Side-chain changes in a minibinder against a bacterial PPC domain-containing protein

The target, a bacterial PPC domain-containing protein or one domain of it: MAIWKSVESTKLFMGKLTHSGDLIEEITDVCRRESIRIGWIEALGAVQKARLGYYNQEIRKYQFIDLDHPLEITKLVGNISLRDGEPIVHAHITLADQEGNAYGGHLVPGTIIFACEFIIQAFEGPVFERAFDEETGLPLWAMEE

The starting minibinder, 80 residues long: SPEFPEFKALMRQLRQLFQQLDPVEEALREVRAQGPGAQPGRERALEAEQASLKAQITHVAMRAFMAQMQGSDDDLEEQQ

Predicted structure:
């Protein structure tokens, strides 16, 4: 059954990330510095190389691919919530190569920024912590039972 | 949170591995620019070092992801 909670918009942040930084670490660091507990991120730009995740639902494990060359960031979208009081960035990314082929997946460590501009919408509301979800094997939002 | 200090430590290790990889890849580009057969032993050694560092990067990046998102190290050990 679907579960949801109301949130209130608080603050918007817009900026750029560090050249050669790790994309998910850079976003996480912004969230920590601004004490973002609930949020939504979008971003665009380019990466020097990428590492993408794919959740194999049969074995309940992530599989990864490496794209060891420059790519355009055509879409990054994700949410921010807490795990044990620390911000967790759950994001997916779509990238394009020089021929216009698109590649997408879960954003994981190992994606290295060339240039990235972002917007983060922060919210206030109940705690959205992640916990092991037995039906999927994923760390999903655990709302009251 | 024990997963967050582990995540930060793994991200530090990942940065160190990329810092080690950069000069190897620069040296490899320079050797290849000299043409085939100029330094064949050195080229092969640099390629082996590059492959070893990339494997370590893959392993550490996967561990960092699991420490943050999954909270379990058991899945990382199964991927040896």
């Amino acid at each position: 059954m679907a579960i949801w909670k109301s949130v209130e918009s608080t603050k918007l942040f817009m900026g750029k990330l560090t050249h050669s930084g790790d994309l998910i670490e850079e976003i996480t660091d912004v969230c920590r510095r601004e004490s973002i507990r609930i949020g939504w991120i979008e971003a665009l730009g380019a990466v020097q190389k990428a590492r993408l995740g794919y959740y194999n639902q049969e074995i309940r494990k992530y599989q990864f691919i490496d794209l060891d060359h420059p790519l355009e960031i055509t879409k990054l979208v994700g949410n921010i919530s807490l795990r044990d009081g620390e911000p967790i960035v759950h994001a997916h990314i779509t990238l394009a190569d020089q021929e216009g082929n698109a590649y997408g997946g879960h954003l994981v460590p190992g994606t290295i920024i060339f240039a990235c501009e972002f917007i983060i919408q922060a919210f206030e509301g109940p705690v959205f912590e992640r916990a092991f979800d037995e039906e999927t094997g994923l760390p999903l939002w655990a709302m009251e039972e | 949170s024990p997963e967050f200090p582990e995540f930060k430590a793994l991200m530090r290790q990942l940065r160190q591995l990329f810092q080690q990889l950069d000069p190897v890849e620069e040296a490899l580009r320079e050797v290849r620019a000299q043409g085939p057969g100029a330094q064949p032993g050195r080229e092969r050694a640099l390629e082996a070092e590059q492959a070893s560092l990339k494997a370590q990067i893959t392993h550490v990046a996967m561990r960092a992801f699991m420490a943050q998102m999954q909270g379990s190290d058991d899945d990382l050990e199964e991927q040896q």

The site on the target included a helix bearing Glu25, Asp29 and Arg32, a loop containing Val108 and Pro109, and strands carrying Tyr62, Phe64, Arg83, His106 and Pro139. The binder's first helix lay against the target's helix and loop, and its second against the loop and strands. All structures and outcomes here were computed predictions, and no binding was measured. Each variant was made from, and compared with, the best design so far, called the template.

1. After F18I, the modelled interface was plausibly as stable as before. Phe18, in the binder's first helix, had rested against target Lys49 and Ile112, and isoleucine kept only the Ile112 contact. A smaller hydrophobic side chain apparently sufficed here, but it offered no advantage, and Phe18 stayed.

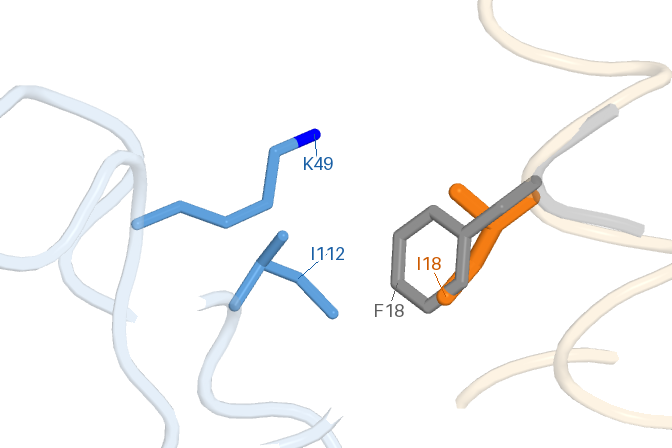
F18I beside target Lys49 and Ile112, with the old side chain in gray, the new one in orange and target residues in blue. These views use one predicted model apiece and draw its polar contacts as dashes; the discussion ignores those that don't recur across predictions.

2. A67V was assessed, and the predicted verdict was a gain. In the second helix, alanine and valine alike only grazed target Arg83, while binder Phe7 gained a contact with target Glu25 elsewhere. The local contacts did not explain the improvement. This variant became the template.

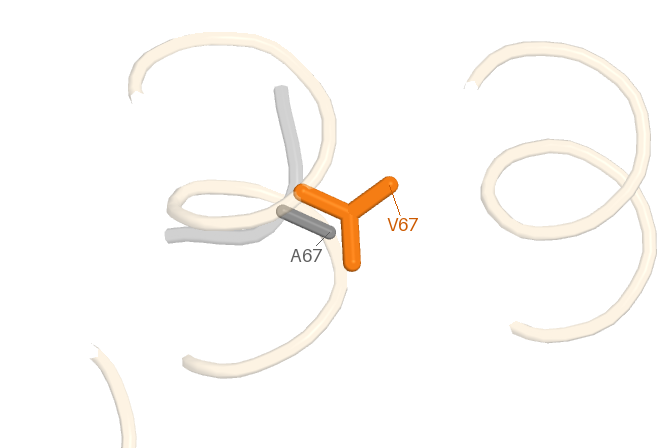
A67V, with no target residue near enough to be drawn.

3. With G71E in place, the template was expected to be by far the better binder. Gly71, in the loop after the second helix, had lain at the fringe of target Arg83. The variant could not be placed reliably on the target, so its contacts were unknown. Glycine may have suited this loop through its small size or backbone freedom.

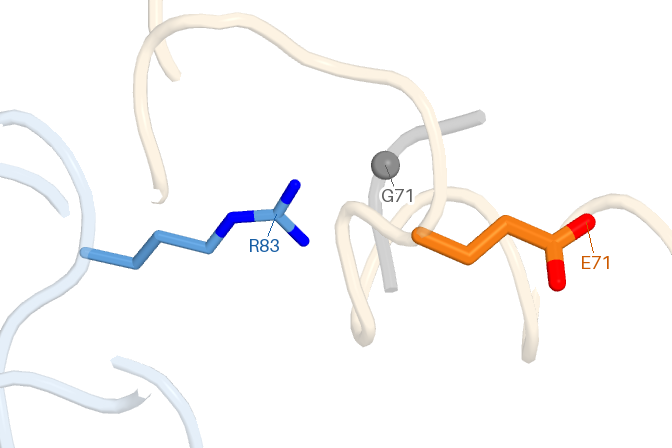
G71E near target Arg83, with the variant laid onto the template's pose.

4. R15H/V67Q left the computed interface plausibly less stable. Arg15 in the first helix had formed a salt bridge with target Glu25, whereas the shorter, largely neutral histidine found no lasting partner. Binder Gln67 skimmed target Arg83 just as valine had. The missing ion pair was a reasonable explanation, although the two changes were not separated.

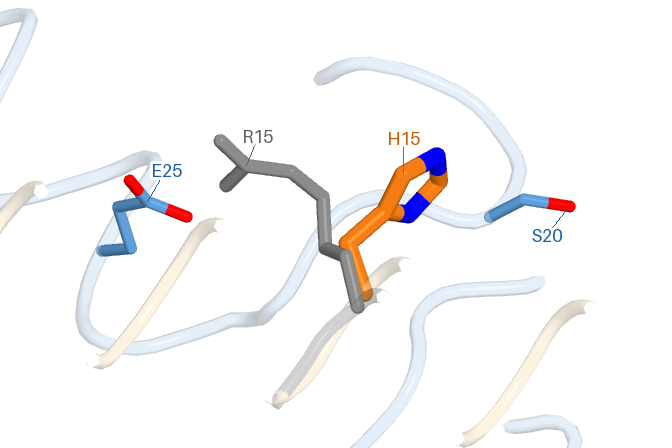
R15H with target Ser20 and Glu25.

5. For F18S/M62G, the predicted verdict was a loss. Binder Phe18 had covered target Lys49, Gly110 and Ile112, and Met62 in the second helix had leaned on target Phe64. Neither replacement held a contact. Both helices thus gave up hydrophobic packing, and glycine may also have loosened the second helix.

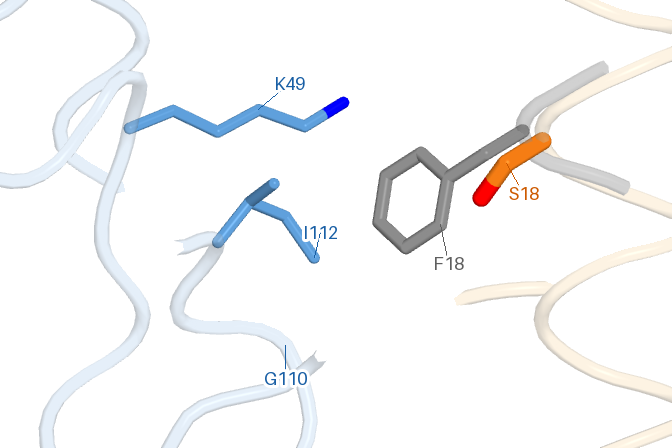
F18S with target Lys49, Gly110 and Ile112.

6. Against A64F/E78Q, the template was predicted to be much the stronger binder. Position 64 of the second helix still met target Pro109, but the binder adopted a different pose. In the binder's tail, Gln78 lost the backbone hydrogen bond that Glu78 had made with target Lys61. A phenyl ring may not have fitted where a methyl group had, though the tail change could also have contributed.

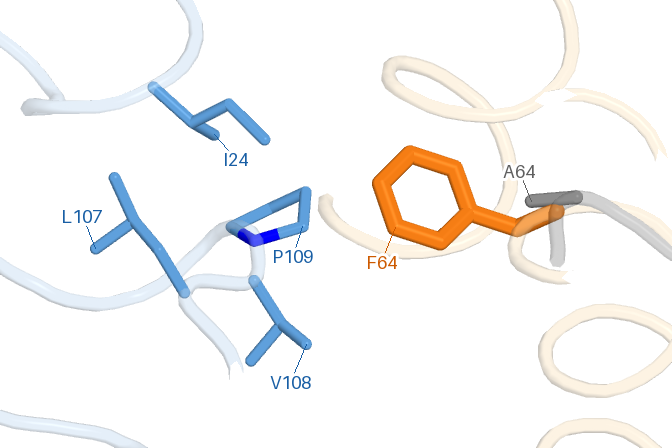
A64F among target Ile24, Leu107, Val108 and Pro109, with the old binder laid onto the new pose.

7. The modelled interface after S1H/F65Y was plausibly far less stable. Phe65 in the second helix had nestled among target Tyr62, Phe64, Val108 and Pro109. Tyrosine hydrogen-bonded to Tyr62 but no longer met Phe64. At the binder's N-terminus, His1 kept target Asp84 and lost Glu86, while binder Thr58 gained a hydrogen bond to target Arg51. The new polar bonds did not rescue the variant, perhaps because a hydroxyl group was costly in this hydrophobic patch, but neither change was tested alone.

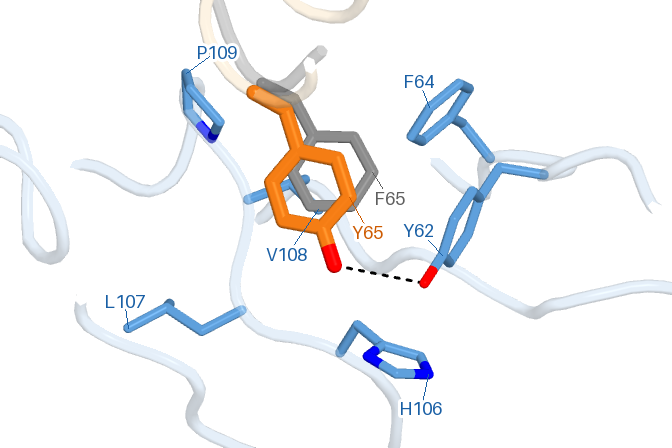
F65Y among target Tyr62, Phe64, His106, Val108 and Pro109.

8. E6R/Q70F was evaluated, and the computed verdict was a gain. Binder position 6 made no lasting contact with either side chain. At the end of the second helix, Gln70 had touched target Pro139 and made a backbone hydrogen bond with Arg83. Phenylalanine gave up that bond but lay against both target Tyr62 and Pro139. Nearby, binder Gln68 gained a hydrogen bond to the backbone of target Val89 and binder Met69 reached target His106, while binder Ala61 left target Pro109. Added aromatic packing seemed the likelier cause, though it was not isolated. Both changes were carried forward.

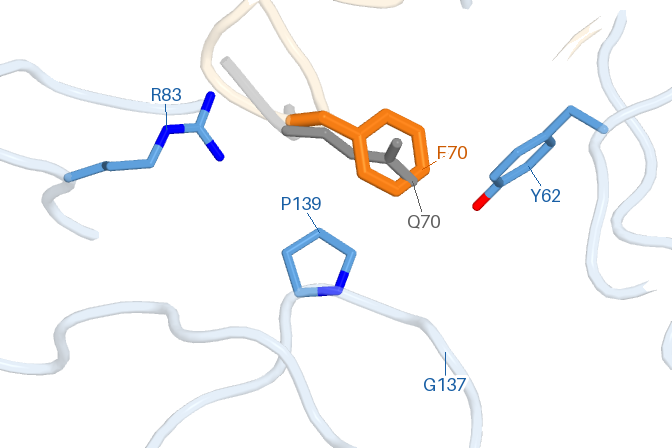
Q70F with target Tyr62, Arg83, Gly137 and Pro139.

9. Once F4L/Q80N was introduced, the template remained the better predicted binder. Leu4 in the first helix touched target Arg32 and Glu86 as phenylalanine had, and the binder's last residue lost only a marginal approach to target Lys61. Larger differences lay elsewhere. Binder Lys8 lost its salt bridges to target Glu25 and Asp29 and came near the like charge of Arg32, and binder Phe7 left target Glu25. A new salt bridge from the binder's own Glu25 to target Lys49 apparently did not compensate.

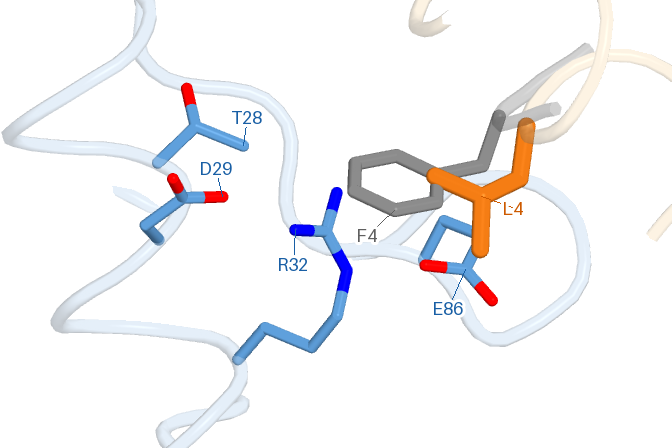
F4L with target Thr28, Asp29, Arg32 and Glu86.

10. After L14H/F70I, the predicted interface was plausibly much less stable. Leu14 in the first helix had pressed against target Pro109, whereas histidine only brushed that residue and its surroundings. Binder Ile70 kept target Pro139 and made a backbone hydrogen bond with Arg83, but missed Tyr62. Binder Phe18 lost all its packing, although binder Phe7 gained target Thr28, and binder Thr58 and Ala61 gained target Phe64. Either change, or both, could have spoiled the hydrophobic fit.

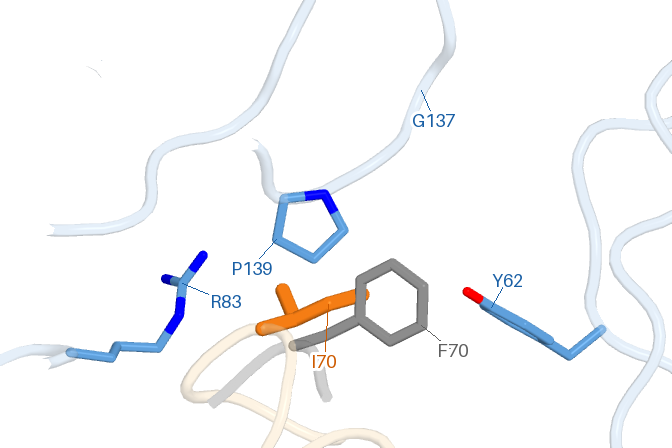
F70I with target Tyr62, Arg83, Gly137 and Pro139.

11. The predicted verdict on E3A/T58A was a gain. Glu3 in the first helix had held its negative charge close to target Asp84, and alanine removed that pairing without making a contact of its own. Position 58 of the second helix stayed at the edge of target Arg51, while binder Ser1 and Phe4 lost touch with target Glu86. Relief of repulsion was a plausible reason, though T58A may have shared in the effect. Both changes entered the template.

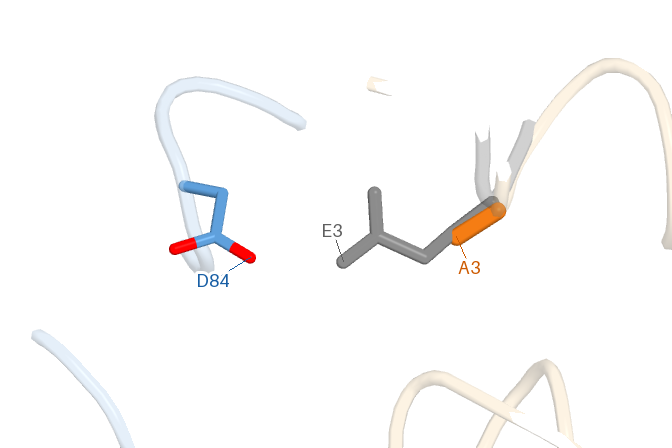
E3A with target Asp84.

12. With A61L/V67Q made, the template was expected to bind better than the variant. Leu61 in the second helix kept alanine's contact with target Arg51 and added Pro109, while binder Gln67 lost valine's backbone hydrogen bond with target Arg83. Binder Phe4 and Gln68 picked up contacts, but binder Leu14 left target Pro109, and binder Phe18 left target Gly110 and Ile112. The larger leucine may have displaced the first helix. However, V67Q had also been part of the loss in variant 4 and could not be excluded.

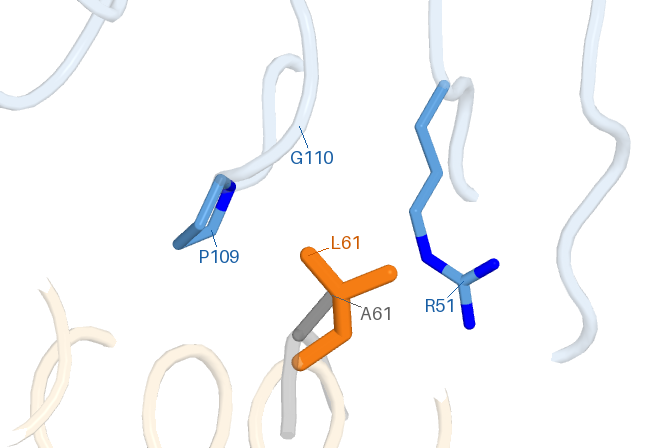
A61L with target Arg51, Pro109 and Gly110.

13. F65M/G71E gave a modelled interface that was plausibly less stable. Binder Met65 retained target Tyr62, Phe64 and Val108 but lost the ring's contacts with His106 and Pro109. Binder Glu71, like glycine, scarcely met target Arg83. Amid other shifts in packing, hydrogen bonds disappeared between binder Gln68 and target Val89 and between binder Met69 and target Arg83. Since G71E alone had done greater harm in an earlier template, the loss could not be assigned to methionine, and the cost of Glu71 seemed to depend on its context.

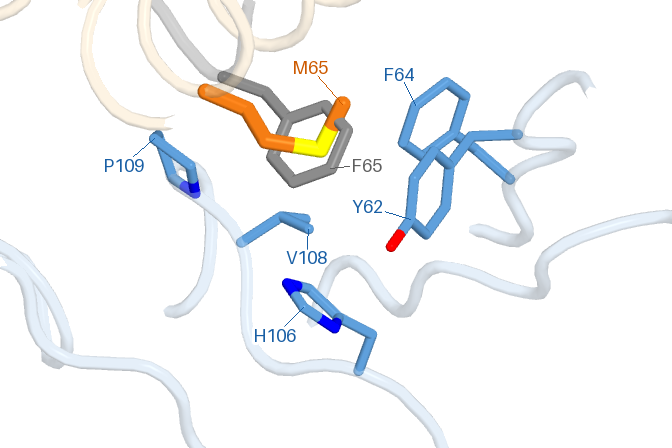
F65M among target Tyr62, Phe64, His106, Val108 and Pro109.

14. F4S/F7I was assessed, and the computed verdict was a loss. In the first helix, Phe4 had lain against target Arg32, and Phe7 against target Glu25. Serine instead hydrogen-bonded to target Glu86, and isoleucine held no contact. The salt bridges from binder Lys8 and Arg15 to the target helix also vanished, although binder Glu25 paired with target Lys49 and binder Ala61 reached target Pro109. As in variant 9, replacing Phe4 coincided with broken ion pairs, suggesting that aromatic packing helped to position the charged residues.

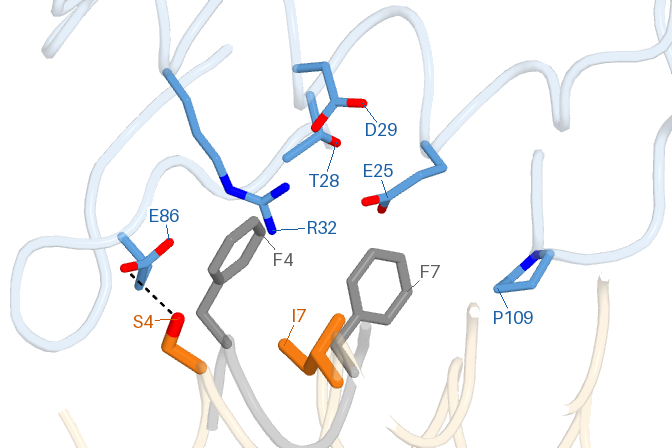
F4S/F7I with target Glu25, Thr28, Asp29, Arg32, Glu86 and Pro109.

15. Set against M11Q/M69S, the template was predicted to be the better binder by a wide margin. Met11 in the first helix had spanned target Asp22, Glu25 and Pro109, and glutamine held none of them. Met69 in the second helix had contacted target Tyr62, His106 and Pro139 and made a backbone hydrogen bond with Arg83, whereas serine made only glancing contacts. Binder Val67 and Gln68 also lost hydrogen bonds to target Arg83 and Val89, respectively. Polar residues probably could not replace the long, pliable methionines, though the share of each was unresolved.

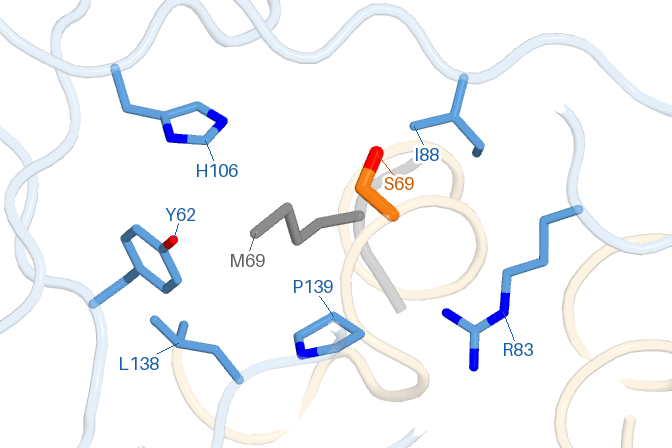
M69S with target Tyr62, Arg83, Ile88, His106 and Pro139.

16. After K54E, the computed interface was plausibly as stable as before. Lys54 in the second helix had formed a salt bridge with target Asp68, and glutamate put a like charge there instead. Meanwhile, binder Phe4 gained target Glu86, and binder Glu25 paired with target Lys49. Those contacts may have offset the reversal, or the original bridge may have contributed little. The template was kept.

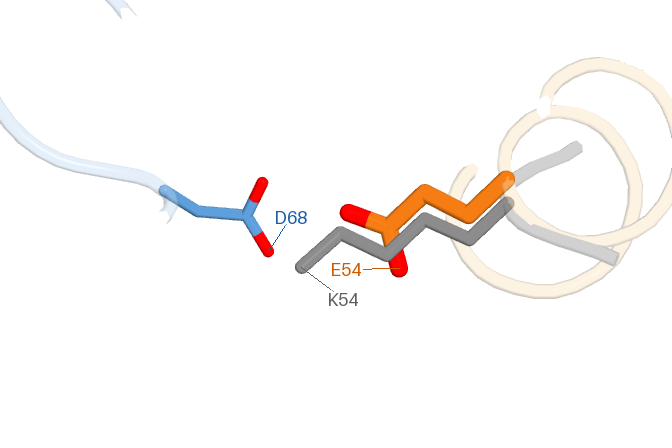
K54E with target Asp68.

The best design overall was variant 11, which carried E3A/E6R/T58A/A67V/Q70F. It was predicted to be a far better binder than the start, and its interface was modelled with confidence.

Its sequence: SPAFPRFKALMRQLRQLFQQLDPVEEALREVRAQGPGAQPGRERALEAEQASLKAQIAHVAMRAFMVQMFGSDDDLEEQQ

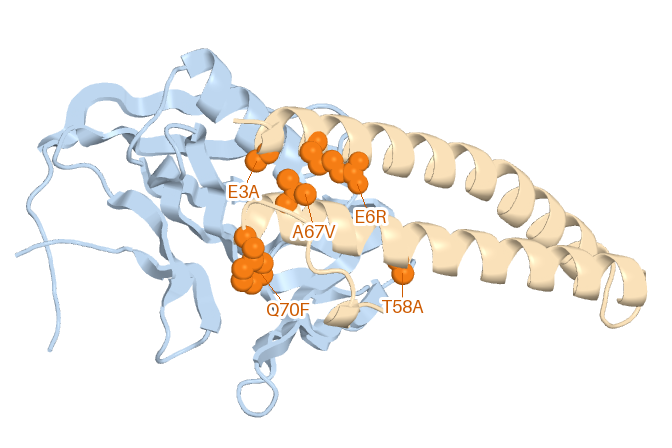
The whole final complex, with the target in pale blue, the binder in pale orange and the side chains that differ from the start as orange spheres.

The predictions favored a hydrophobic face on the binder's second helix: Phe65 among target Tyr62, Phe64, His106, Val108 and Pro109, Met62 on target Phe64, and Met69 and an aromatic Phe70 against target Tyr62 and Pro139. Hydrogen bonds from binder positions 67 to 69 secured this region to target Arg83 and Val89, and valine was preferred to alanine at 67. On the first helix, they favored nonpolar Met11 and Leu14 over target Pro109 and a hydrophobic residue at 18, where isoleucine also served. Aromatic Phe4 and Phe7 went with salt bridges from binder Lys8 and Arg15 to the acidic face of the target helix.

The predictions disfavored glutamate in place of binder Gly71. On the evidence of paired changes, they also disfavored bulky residues at binder positions 61 and 64, polar replacements within the hydrophobic contacts, and an acidic side chain beside target Asp84. Charge was not equally important everywhere, since binder position 54 tolerated either sign.